User: The target is a LytTR family transcriptional regulator from Spirosoma.

Target sequence: MKRINLTSQSDAIDYLSSSSNYTTIYCTDHTNWLLAKTLKACLAELPGFVRIHRQYAVNLRYIVKVRLVAPKTAEVLVGNVWLPVSRRLFREVDQKLGITQPNPNRGRWHYMDLQPDQPVRAERV

Starting minibinder: MDAEIARFADKVYARLDRDGDTWTLVLGQENASEAEGIRVIRLVRRVLDAAGLPDIEIQMNLDPRGLSPEERREGRRRFKRLIREAFERARRR

Modelled complex:
Amino acid sequence: MKRINLTSQSDAIDYLSSSSNYTTIYCTDHTNWLLAKTLKACLAELPGFVRIHRQYAVNLRYIVKVRLVAPKTAEVLVGNVWLPVSRRLFREVDQKLGITQPNPNRGRWHYMDLQPDQPVRAERV
Amino acid sequence: MDAEIARFADKVYARLDRDGDTWTLVLGQENASEAEGIRVIRLVRRVLDAAGLPDIEIQMNLDPRGLSPEERREGRRRFKRLIREAFERARRR
């Protein structure tokens, strides 16, 4: 059974989620690793990741799509999962990902249109 | 403590790994939920702290793959041995 090394294996990681002082590492091979480290501590070892929410950070390399589901309410598709961008981080994340500016030439991910009439999902704080 | 550990004793695999001066205890459990994994790590952290081993890092693979039947059996035996030794070390402190 292998161990995970954040610094040397960042290319094997899709995204991180945190709960309390624990972080779950979601890998491209669909394995999940649980570490007793905060999300902040993990991100210090992962320069190619962007924090999009209090509880989530994503690997820029594996962003597939982004979408604006309402004004200043966005989601990022990484692997097969849509993850929310927090309202507090929206401006910073938009500056990095171009969520509000369509760009068909954005490397390895695609712009998503707004979903008209889709209910805005409630966010728990 | 013993009852809580017994709940996981037949499910958790363990391997102690070293990288330089850092020891990492690598745990695994097939089909473990995140919540189960957090409970296991908390329990193991408390046992190691009580045994005077605060510098061991803990990682847990929530659904380990590619383990042979022999590797699974050895990993479970190793987990039980580690917990027993840490408990006895804690009692002597």

All structures and binding effects here are computed, and would need experiments to confirm them.

What does Q59E + I38A do to the binder in the first trial?

Reply: Predicted affinity is far lower, so the starting design remains the baseline. Originally, the binder's helical I38 rests against target Y22 and L34, while its strand residue Q59 hydrogen-bonds to the target's I4 backbone and touches I4, W33 and L35. The mutant has no reliable modelled placement. Alanine removes nonpolar bulk and glutamate puts charge among hydrophobic groups, so either could be responsible.

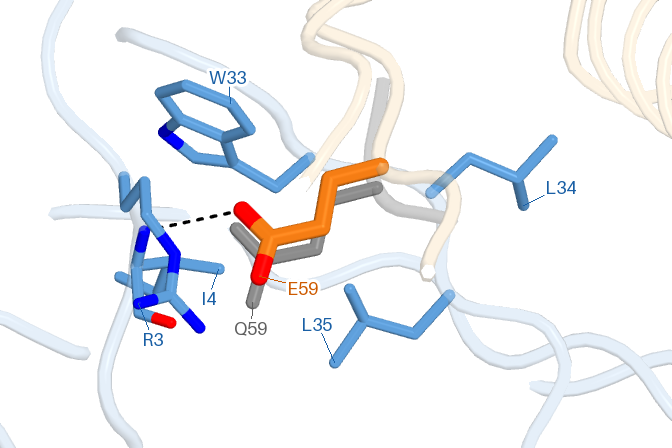
Q59E near target I4, W33 and L35, with the old side chain gray, the new one orange and target residues blue. Here and below, any dashes link polar atoms that lie close in one sampled model; the description keeps to bonds found in a majority of the models.

User: What about R78Q + L82F?

Reply: Predicted affinity is essentially unchanged, and the baseline stays. Both positions lie in the binder's third helix and make no lasting target contact before or after, which probably explains their tolerance.

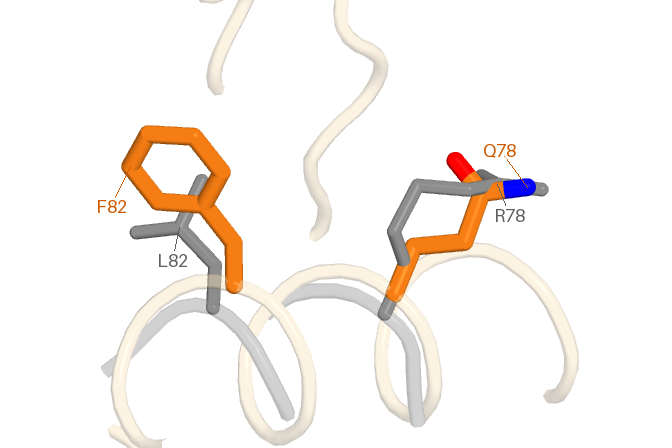
R78Q + L82F, with no target residue close enough to show.

User: How does I38L + M60L fare?

Reply: It is a better predicted binder and becomes the baseline. Binder L38 still meets target Y22 and L34. On the third strand, L60 keeps the backbone hydrogen bond to target L34 and adds packing against it. Binder I41 also gains target L35 and A36, though binder P64 loses target M1. The leucines may fit this hydrophobic patch more snugly, but their contributions cannot be separated here.

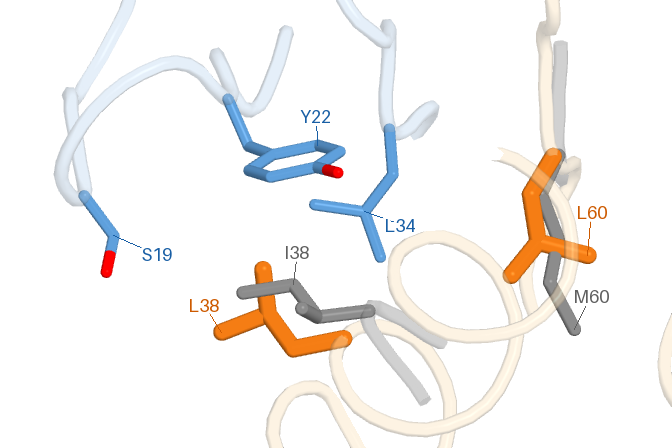
I38L + M60L beside target S19, Y22 and L34.

User: What happens with I41F + I58F?

Reply: The pair underperforms badly in silico and is dropped. In the binder's second helix, F41 retains isoleucine's contacts with target Y22, L34, L35 and A36. On the third strand, F58 keeps its backbone bond to target A36 but no longer nestles against it. Binder R42 and R45 lose their contacts with target S19 and Y22, respectively, suggesting that the added bulk displaces the helix.

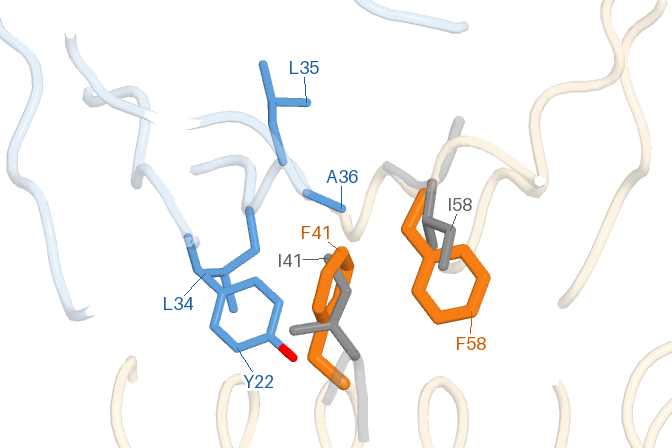
I41F + I58F near target Y22, L34, L35 and A36.

User: And R42L + L60R?

Reply: This is a much poorer predicted binder, so the baseline holds. Binder R42 normally hydrogen-bonds to target S19 and leans on Y22, while binder L60 lies against target L34. No dependable complex emerges for the mutant. Leucine's side chain cannot make that hydrogen bond, and arginine brings charge to a nonpolar spot, both plausible costs.

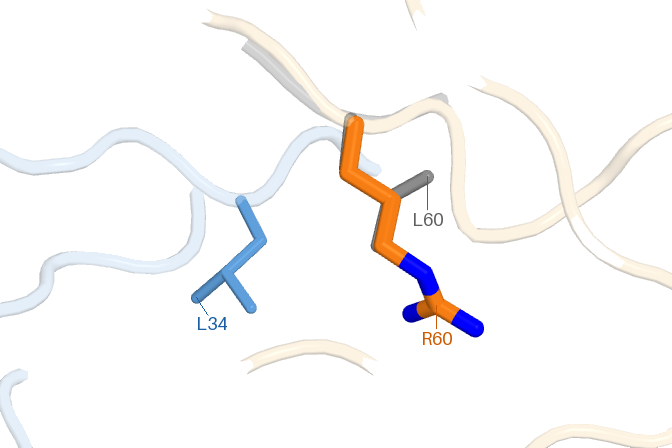
L60R next to target L34.

User: What comes of Y13L + D63N?

Reply: Predicted affinity is higher, and both mutations join the baseline. On the binder's first strand, Y13 has no persistent target contact, whereas L13 reaches target M1, a suitable nonpolar partner. Loop position 63 loses a negative charge but makes no stable contact either way. The methionine contact may help, although D63N could also contribute.

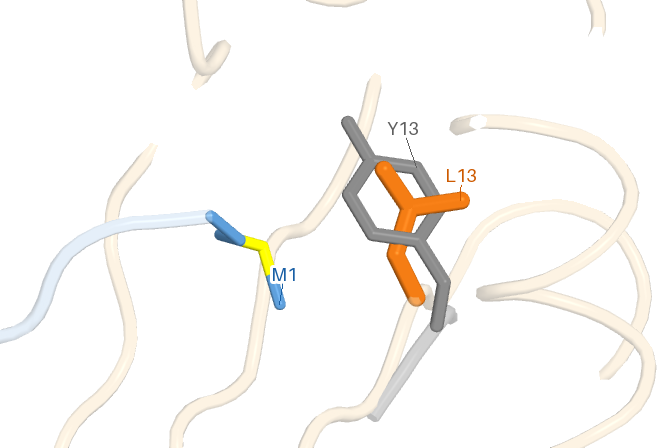
Y13L beside target M1.

User: How about G37R + R42F?

Reply: In silico, it underperforms by a wide margin and is not kept. Helical position 37 only grazes target L34 as either residue. Binder F42 gives up the hydrogen bond to target S19 and merely brushes Y22, while binder E34 loses target T24. Weaker anchoring of this helix may outweigh the new bonds from binder N63 to the target backbone.

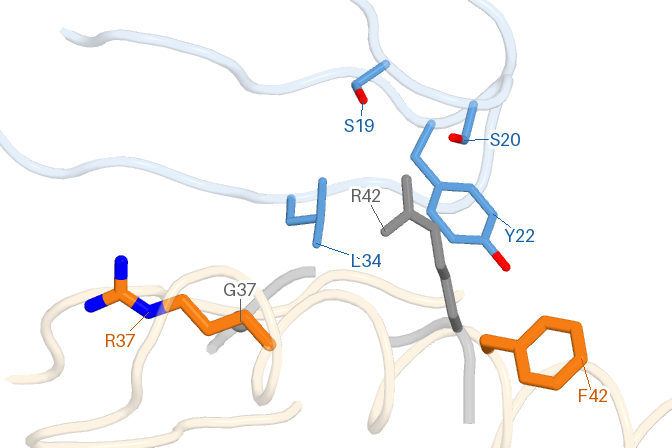
G37R + R42F near target S19, S20, Y22 and L34.

User: What does R15A + R93Q do?

Reply: It performs about equally in silico, leaving the baseline in place. On the first strand, binder A15 sits against target M1, which R15 only skims in the baseline. The binder's terminal residue makes no sustained target contact in either form. Small gains and losses elsewhere may cancel, and neither arginine appears essential.

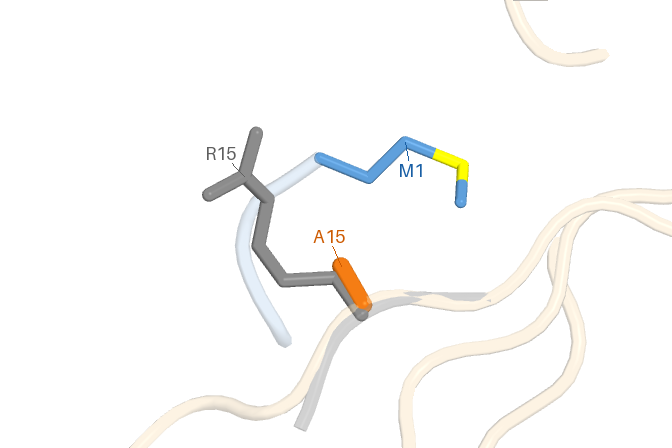
R15A beside target M1.

User: What is the result of L60F + N61K?

Reply: Predicted affinity falls sharply, and the pair is discarded. Binder F60 keeps both the backbone bond and the packing with target L34, and binder K61 adds target T31 to the existing W33 contact. Farther away, the salt bridge from binder D17 to target R3 disappears, as does binder L13's contact with target M1. The larger side chains may shift the binder, but the local contacts do not explain the drop.

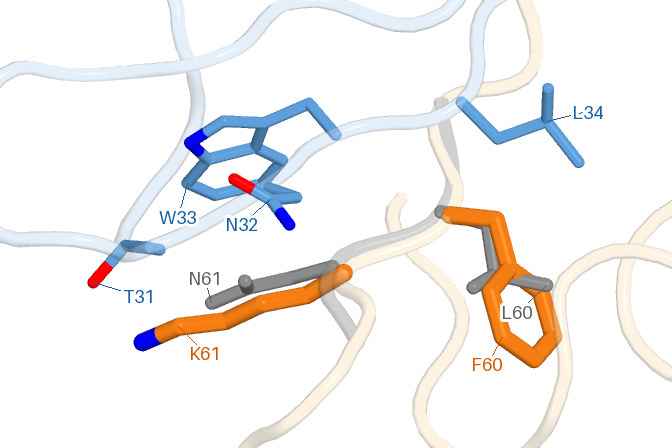
L60F + N61K near target T31, N32, W33 and L34.

User: And L38I + L67F?

Reply: That makes a poorer predicted binder, so the baseline is retained. Binder L38 now touches target S19 as well as Y22 and L34, but isoleucine reaches only the latter two. Loop residue 67 contacts target M1 either way, though binder L13 loses it. Isoleucine's branch near the backbone may suit this site less well, or phenylalanine may crowd the methionine.

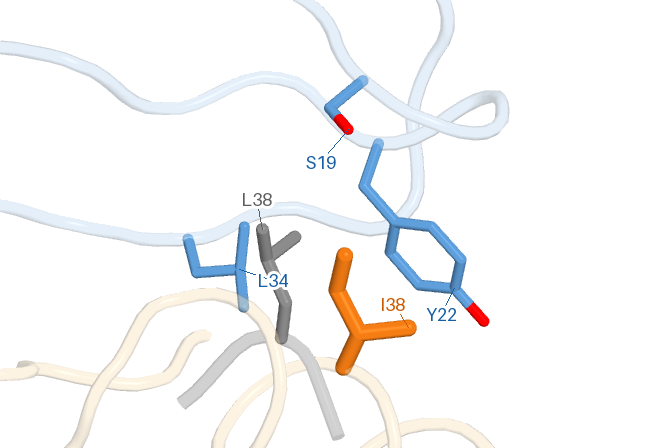
L38I beside target S19, Y22 and L34.

User: How does A14S + L38M compare?

Reply: Its predicted affinity is much lower, and neither mutation is kept. Binder M38 holds only target Y22, losing S19 and L34. On the first strand, serine loses alanine's faint contact with target M1. Flexible methionine may fill the patch less well than leucine, though the serine's share is unknown.

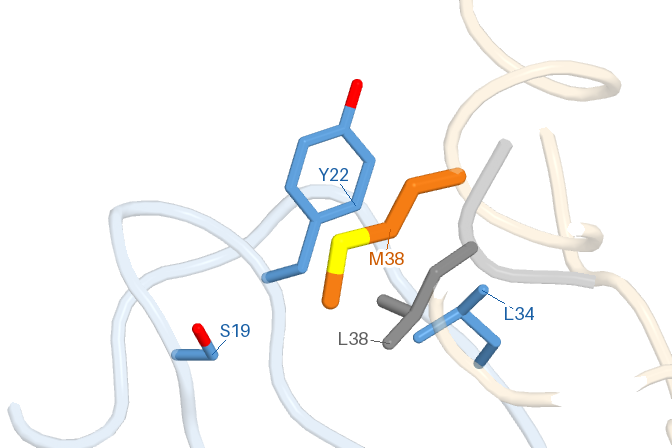
L38M near target S19, Y22 and L34.

User: What about R15M + L67Y?

Reply: This variant underperforms the baseline in silico and is set aside. Binder M15 lacks arginine's glancing contact with target M1, and binder Y67 trades target M1 for K2. Binder R42 also loses its bond to target S19, and binder R45 leaves target Y22. Since R15A is tolerated in its trial, tyrosine is a reasonable suspect, but it is not tested alone.

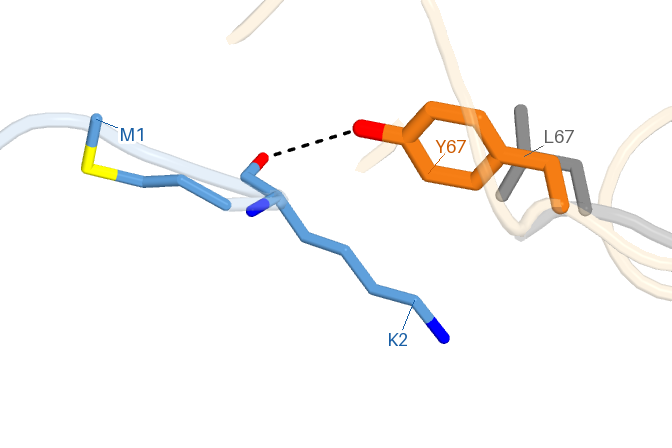
Y67, from L67Y, near target M1 and K2.

User: What happens with R42F + Q59L?

Reply: The result is a far poorer predicted binder, and the baseline stands. Binder F42 loses both target S19 and Y22. Binder L59 still touches target I4, W33 and L35, but its side chain cannot hydrogen-bond to the I4 backbone. The binder's salt bridge from D17 to target R3 goes too. Nonpolar contact alone seems insufficient to replace these polar links.

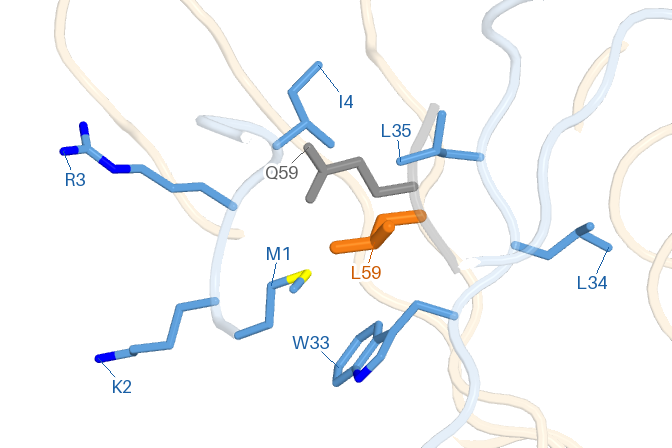
Q59L among target R3, I4, W33 and L35.

User: And I41L + L60I?

Reply: Predicted affinity drops steeply, so this pair is not carried forward. Binder L41 loses target L35 while keeping Y22, L34 and A36. Binder I60 preserves the backbone bond to target L34 but loses the packing, and binder R42 lets go of target S19. These swaps only move a branch point, suggesting that shape matters as well as hydrophobicity.

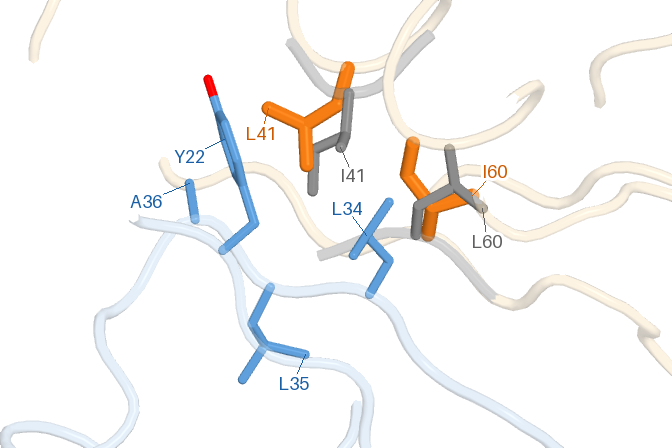
I41L + L60I near target Y22, L34, L35 and A36.

User: How does Q59F + L62S do?

Reply: It heavily underperforms in silico, with no change of baseline. Binder Q59 normally bonds to the target's I4 backbone, while binder L62, on the same strand, pairs with the target's N32 backbone and touches N32 and L34. The mutant's position on the target is uncertain. Phenylalanine removes a side-chain hydrogen bond and serine removes nonpolar cover, and either might unsettle the strand.

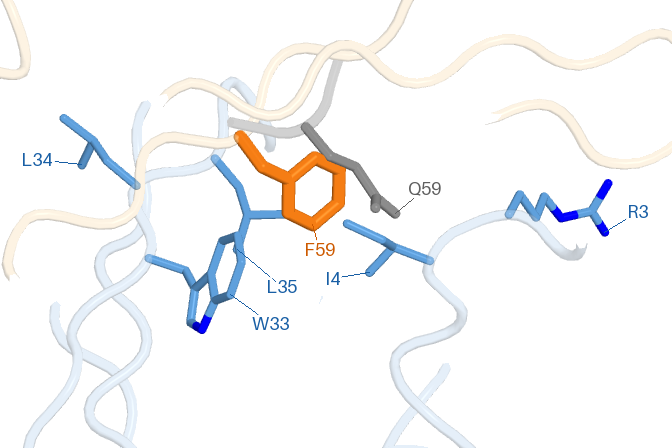
Q59F near target I4, W33 and L35.

User: What about I41V + N61D?

Reply: Predicted affinity is lower, and the baseline is kept. The shorter binder V41 misses target L35, while binder D61 still touches target W33 but adds a negative charge. Binder R42 loses its bond to target S19, binder R45 leaves target Y22, and binder L62 leaves target L34. Looser packing is a plausible cause, though the charge may also matter.

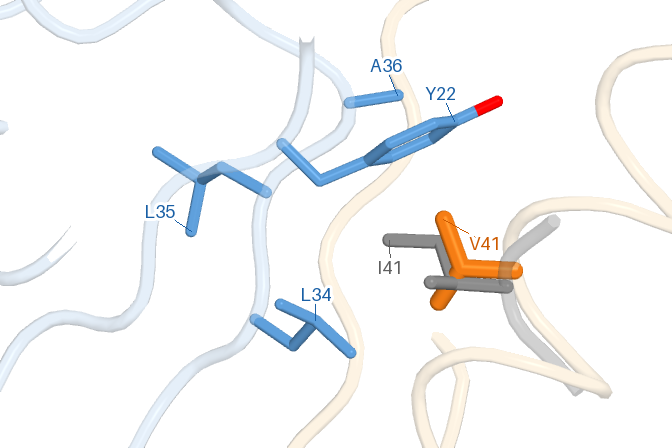
I41V beside target Y22, L34, L35 and A36.

User: Which design comes out best, and what does this target want?

Reply: The best carries Y13L + I38L + M60L + D63N. It is a far better predicted binder than the start, with a confidently modelled interface.

Final sequence: MDAEIARFADKVLARLDRDGDTWTLVLGQENASEAEGLRVIRLVRRVLDAAGLPDIEIQLNLNPRGLSPEERREGRRRFKRLIREAFERARRR

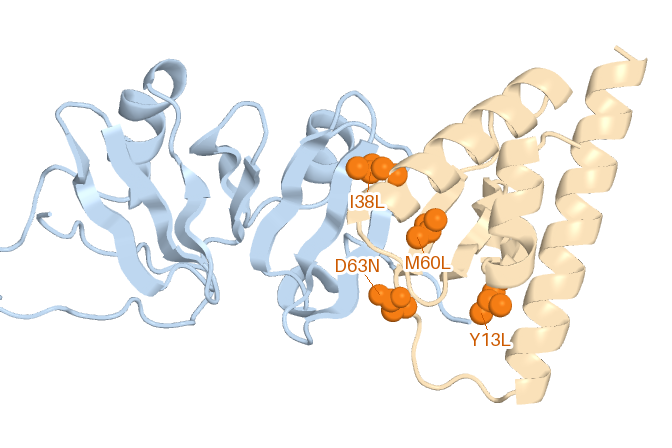
The final complex, with the target pale blue, the binder pale orange and side chains that differ from the start as orange spheres.

The predictions favor a binder strand whose I58, L60 and L62 pair with the target backbone at A36, L34 and N32. Around target Y22 and L34, they favor precisely shaped aliphatic side chains: binder L38, I41 and L60, with L62 alongside. Binder L13, V26 and L67 provide nonpolar cover for target M1, and neutral N61 rests on target W33.

The favored polar links run from binder Q59 to the target's I4 backbone, R42 to target S19, E34 to target T24 and Y26, and the acidic D17 and D19 to target R3.

Because mutations come in pairs, individual preferences remain inferences. Still, the predictions argue against aromatic bulk at binder 41, 58, 60 and 67, charge at 59 or 60, smaller or differently branched side chains at 38, 41 and 60, and trading the hydrogen bonds of R42 or Q59 for hydrophobic contact.